# Designing a helical minibinder against FliT

The surface covered by the binder is a long helical face of FliT from Chitinimonas taiwanensis, where nonpolar side chains lie among polar and charged ones. The binder has 78 residues and lays two helices along this face. All structures here are computed, and every effect comes from a model's assessment of the interface rather than from measurement.

Target sequence: MAYRDLLLSTQELQTLARQEEWDALLEALPRQQAAQQAIEAAAPNLQQMPAEQREVLVDLLQQVEAANKETMTRIAAWRAEVATILDEIDSTRANAQRLHRAYGA

Starting binder sequence: MSLLEIVEEMQKVFKKFAKEFLKRLKKLKEILLANADDEDLIKKIKEYFDTIEEESKKYVKKVDKKFDKLKEKLKKKE

## Step 1: V13->E and K27->S

Both mutations fall in helix 1 of the starting design, the first running best. Binder V13 rests against target L26, L29 and I75, while binder K27 only grazes target L46. Where these mutations are made, predicted affinity falls steeply, so neither is kept. The variant cannot be placed reliably on the target. A plausible cause is the cost of burying glutamate among nonpolar residues, though the serine may contribute.

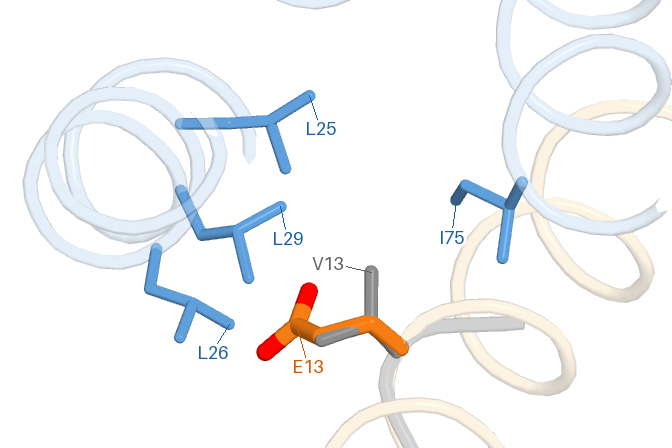
V13->E laid onto the earlier pose, with the old side chain gray, the new one orange, and target L25, L26, L29 and I75 blue. Throughout, dashed lines are the polar contacts of just the one model drawn; the text counts only contacts that most of the models share.

## Step 2: L70->F

Binder L70, in helix 2, sits against target V82 and A83. Following L70->F, the target is expected to be bound far worse than by the running best, and leucine stays. The ring keeps both partners and reaches target L86, but distant contacts disappear, including the salt bridge from binder R24 to target E65. The extra bulk may disturb how the whole binder sits.

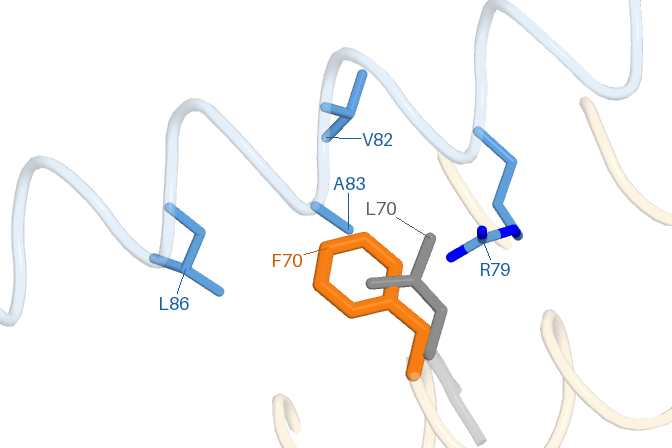
L70->F beside target R79, V82, A83 and L86.

## Step 3: K27->R and F67->M

Binder K27 brushes target L46, and binder F67, in helix 2, lies against target R79. If the binder undergoes both mutations, its complex is predicted to form much less readily, so both are dropped. The arginine skims target Q36 and E40, and the methionine still meets target R79. The contacts do not explain the decline, although a flexible chain may replace a flat ring poorly.

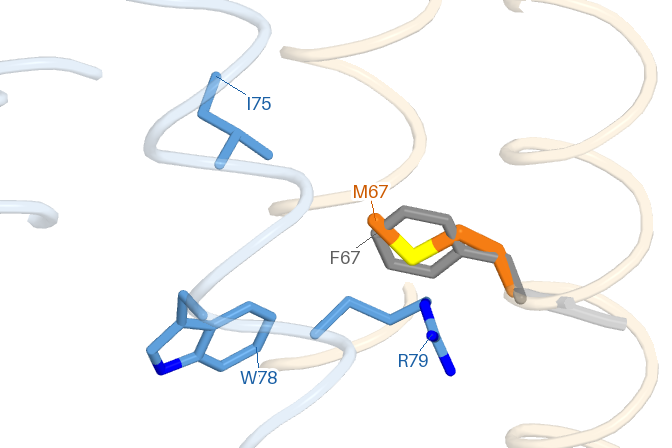
F67->M beside target I75, W78 and R79.

## Step 4: F17->Y and A18->N

Midway along helix 1, binder F17 nestles among target L13, L29, N68, T71, M72 and I75, while binder A18 just reaches target M72. With these mutations, modelled binding comes out far weaker than for the running best, which stands. The tyrosine hydrogen-bonds to target N68 but leaves I75, and the asparagine presses on target M72. Binder V7 and V13 also lose nonpolar contacts, suggesting that one or both larger side chains crowd the helix.

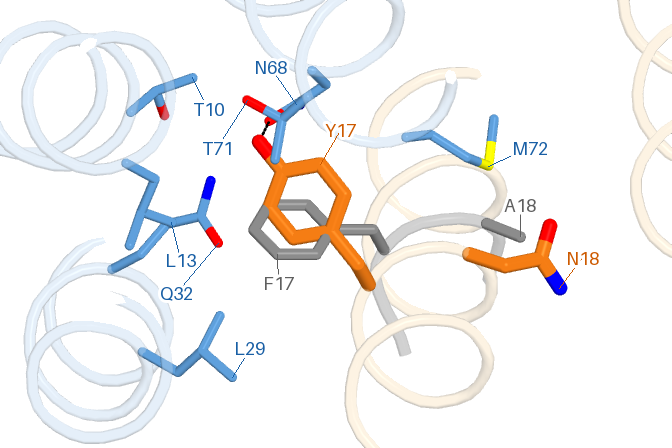
F17->Y and A18->N among target L13, L29, N68, T71 and M72.

## Step 5: V13->M and L74->E

Binder V13 contacts target L26, L29 and I75, and binder L74, late in helix 2, covers target L86. The variant shows much poorer predicted binding and is discarded. No dependable arrangement of the complex emerges. Methionine may be too long for the valine's site, or glutamate may suit the target leucine badly.

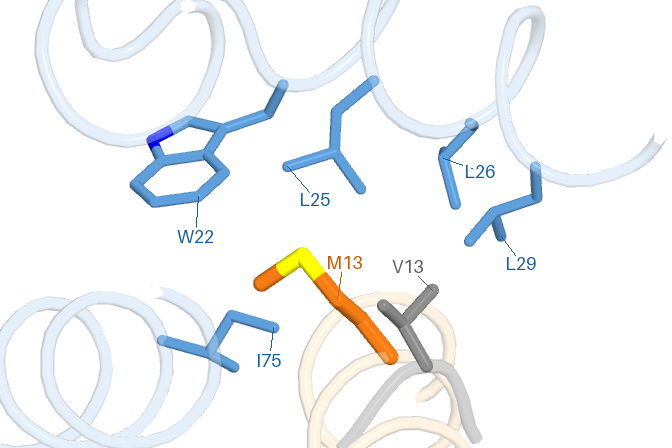
V13->M laid onto the earlier pose, near target W22, L25, L26, L29 and I75.

## Step 6: N35->D and K73->R

Binder N35, at the end of helix 1, touches and hydrogen-bonds to target R54. In helix 2, binder K73 forms salt bridges with target D87 and D90. Where both mutations are made, predicted affinity climbs, and the variant becomes the running best.

The aspartate now forms a salt bridge with target R54. The arginine keeps both acidic partners, lies against target L86 and D87, and hydrogen-bonds to the backbone of L86. Either the new charge pair or arginine's broader hydrogen-bonding group could account for the gain.

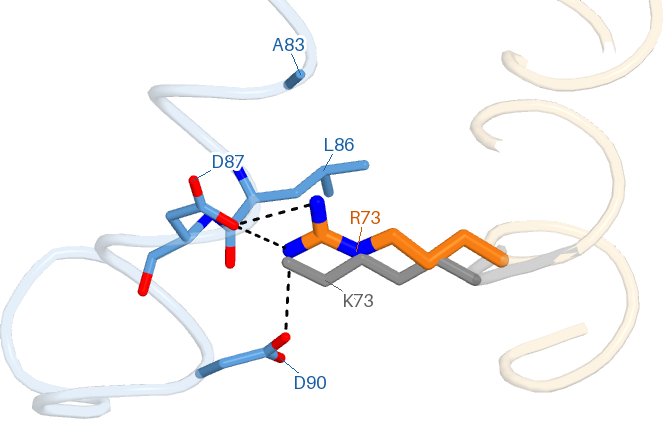
K73->R beside target A83, L86, D87 and D90.

## Step 7: A18->Q and R73->A

Binder A18 lies at the edge of target M72, and binder R73 engages target L86, D87 and D90. Following these mutations, the target is predicted to be bound far worse than by the running best, so neither carries forward. The binder's placement is uncertain. Alanine cannot form the salt bridges, and glutamine may crowd position 18, but their effects cannot be separated.

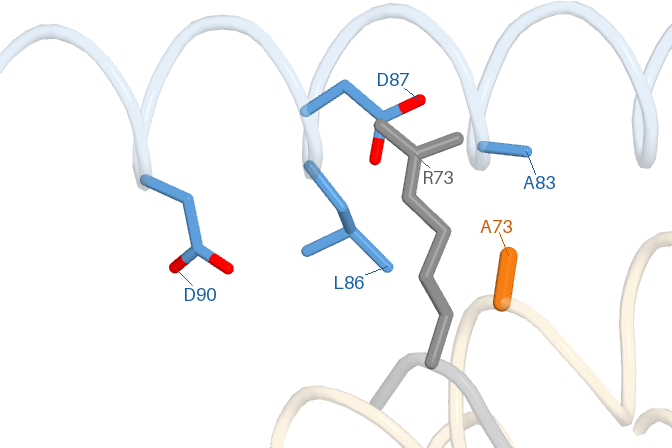
R73->A with target A83, L86, D87 and D90.

## Step 8: F67->Y

In the running best, binder F67 touches target I75 and R79. If the binder undergoes F67->Y, its complex is expected to form far less readily, and phenylalanine stays. The tyrosine remains against target R79 but trades its packing on I75 for a hydrogen bond to that residue's backbone. That bond probably fails to repay the cost of taking a hydroxyl out of water.

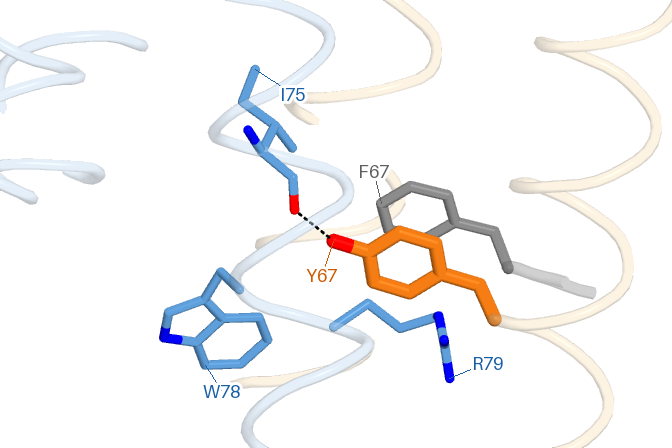
F67->Y beside target I75, W78 and R79.

## Step 9: L3->M and L70->A

Binder L3, early in helix 1, meets target V82, and binder L70 meets target R79, V82 and A83. This variant shows far poorer computed binding and is set aside. The model finds no trustworthy position for it. Alanine likely leaves a gap beside target V82, though the methionine could also be responsible.

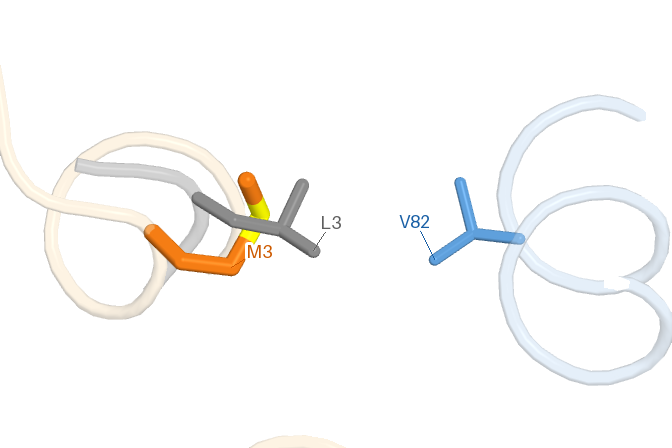
L3->M laid onto the earlier pose, next to target V82.

## Step 10: I6->T

Binder I6, in helix 1, leans on target W78. Where I6->T is made, predicted affinity rises, giving a new running best. Threonine keeps the tryptophan contact, while binder F14 regains target I75 and the backbone of binder L25 hydrogen-bonds to target E65. The smaller branched side chain may let the helix settle more comfortably.

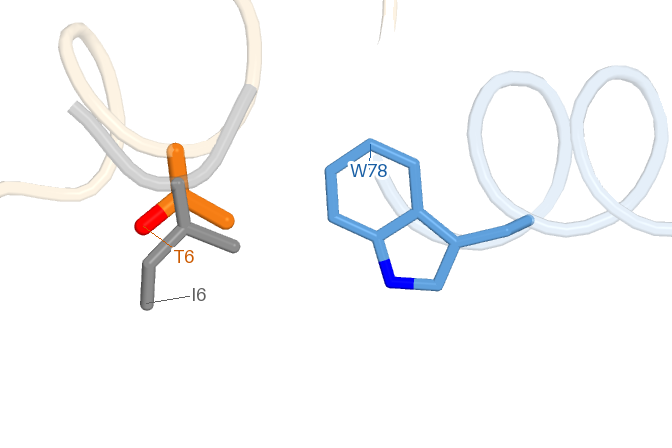
I6->T against target W78.

## Step 11: F17->Q and A34->V

Binder F17 fills the site lined by target L13, L29, N68, T71, M72 and I75. Binder A34, late in helix 1, has no lasting target contact. With both mutations, predicted binding comes out stronger than for the running best, and both carry forward.

The glutamine gives up most of the ring's packing but hydrogen-bonds to target Q32, keeping the contact with M72 and a bond from its own backbone to N68. The valine reaches target Q47 and R54. The gain may come from the polar pairing, the added packing or both.

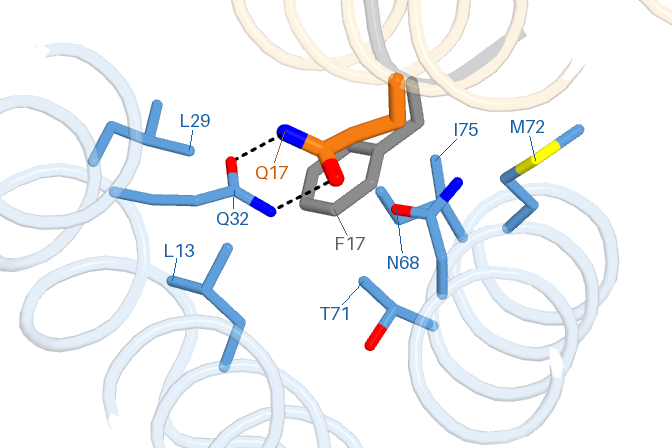
F17->Q among target L13, L29, Q32, N68 and M72.

## Step 12: F21->L and F67->Q

Binder F21, in helix 1, spans target E65, N68, K69 and M72, while binder F67 contacts target I75 and R79. Following these mutations, the target is expected to be bound much worse than by the running best, which is retained. The modelled complex is too uncertain to interpret. Losing the broad surface of either ring could be the cause.

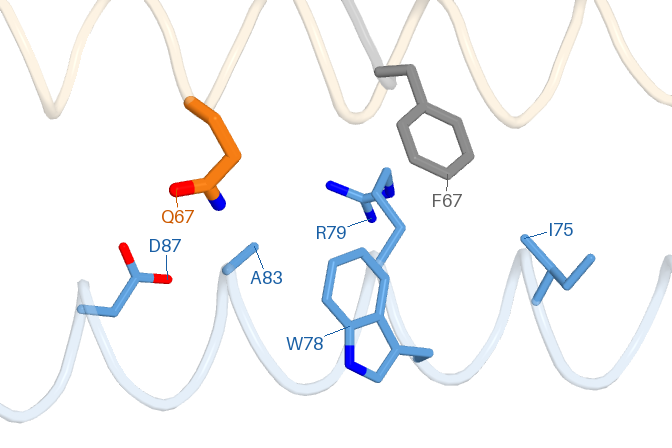
F67->Q laid onto the earlier pose, near target I75, W78 and R79.

## Step 13: R24->I

Binder R24, in helix 1, touches target L6, V64 and E65, with a hydrogen bond to Q36 and a salt bridge to E65. If the binder undergoes R24->I, its complex is predicted to form about as readily, so arginine stays. Isoleucine loses the polar bonds but fits against target L61, V64 and E65. Nonpolar packing appears to compensate.

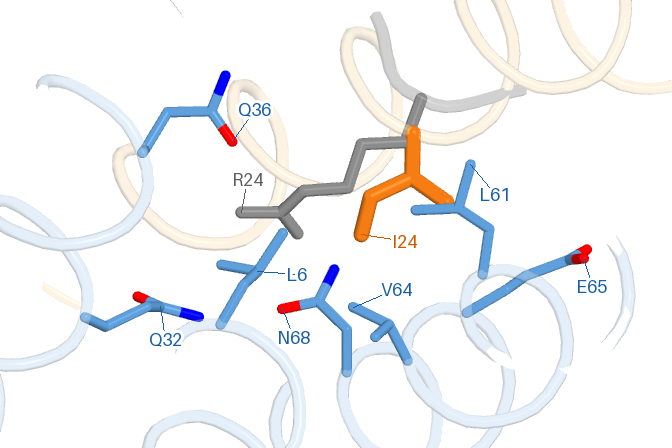
R24->I among target L6, Q36, L61, V64 and E65.

## Step 14: V7->I and F21->K

In helix 1, binder V7 adjoins target W78, and binder F21 covers target E65, N68, K69 and M72. With these mutations, computed binding comes out far weaker than for the running best, and neither is kept. No reliable pose results. Lysine removes the ring and may repel target K69, while isoleucine could crowd the tryptophan.

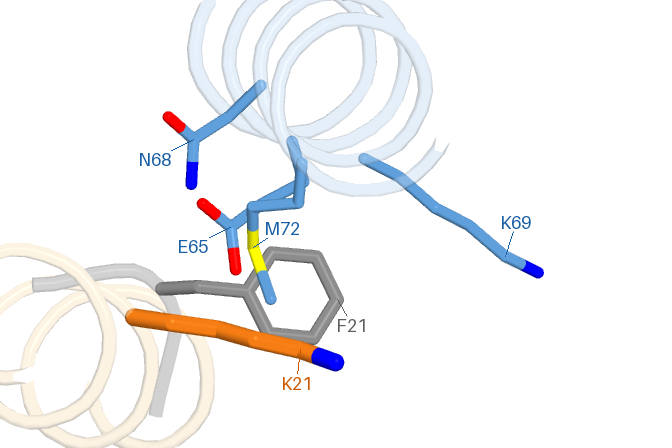
F21->K laid onto the earlier pose, near target E65, N68, K69 and M72.

## Step 15: Y59->W and K66->E

In helix 2, binder Y59 lightly touches target M72, T73 and A76, and binder K66 lies against the similarly charged target R79. The variant shows essentially unchanged predicted binding and is not adopted. The tryptophan settles on target K69, M72 and T73, and the glutamate forms a salt bridge with target R79. These contacts look favorable and do not explain the flat result, although binder A18 loses target M72.

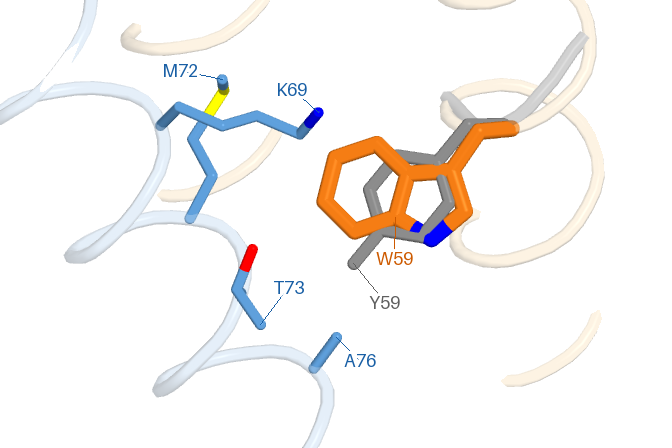
Y59->W beside target K69, M72, T73 and A76.

## Step 16: E30->R and R73->H

Binder E30, in helix 1, rests on target L46, and binder R73 holds target L86, D87 and D90. Where both mutations are made, predicted affinity is roughly preserved, and the running best stands. The new arginine finds no steady partner, while the histidine hydrogen-bonds to target D90. That bond, with new contacts from binder K27 to target Y3 and L61, may offset the lost salt bridges.

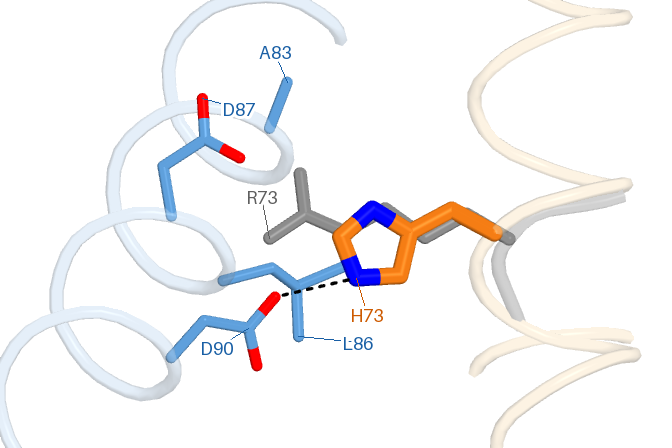
R73->H beside target A83, L86, D87 and D90.

## Step 17: E30->K and L70->A

Binder E30 touches target L46, and binder L70 contacts target V82 and A83. Following these mutations, the target is predicted to be bound far worse than by the running best, so both are dropped. The binder shifts, the lysine has no stable contact, and the alanine only skims target R79 and L86. The missing leucine is the likelier cause, since a positive residue at position 30 is tolerated in step 16, but L70->A is never tested alone.

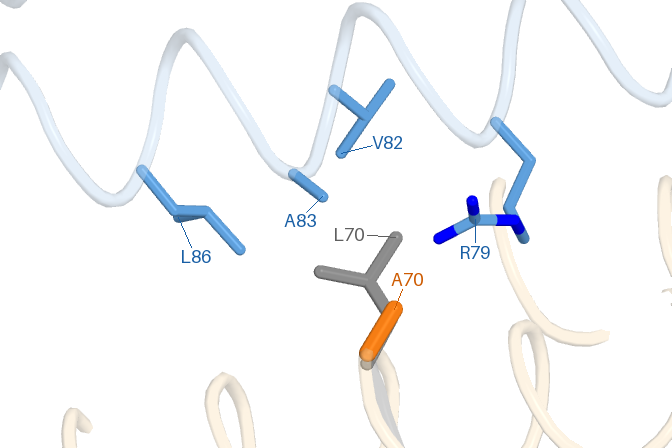
L70->A beside target R79, V82, A83 and L86.

## The resulting design

The overall best is the design from step 11, carrying I6->T, F17->Q, A34->V, N35->D and K73->R. It is predicted to bind far better than the start.

Final binder sequence: MSLLETVEEMQKVFKKQAKEFLKRLKKLKEILLVDADDEDLIKKIKEYFDTIEEESKKYVKKVDKKFDKLKERLKKKE

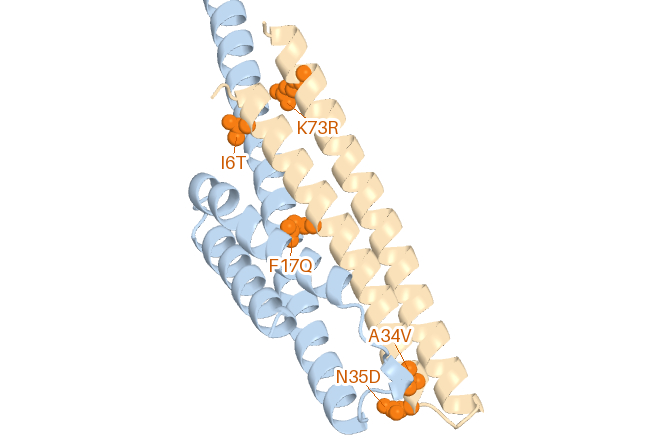
The final complex, with the target pale blue, the binder pale orange and side chains that differ from the start as orange spheres.

## What FliT wants from a binder

The predictions favor a closely fitted nonpolar core, with binder V13 against target L29 and I75, binder F21 over target M72, binder F67 against target I75 and R79, and binder L70 on target V82 and A83. Single mutations support phenylalanine at 67 and leucine at 70, whereas the evidence for 13 and 21 comes from pairs. Binder M10, F14 and I31 add packing but are untested.

Around this core, the predictions favor threonine at binder position 6 against target W78. They also favor binder Q17 together with V34, and binder D35 together with R73, whose charges complement target R54 at one end and target D87 and D90 at the other. Binder positions 24, 30, 59 and 66 appear more tolerant.

The clearest things to avoid in the binder are a hydroxyl on the ring at 67 and an aromatic at 70. Paired mutations also argue against charge or extra length at 13, enlarging 18, removing the rings at 21 or 67, alanine at 70 or 73, and an acid at 74.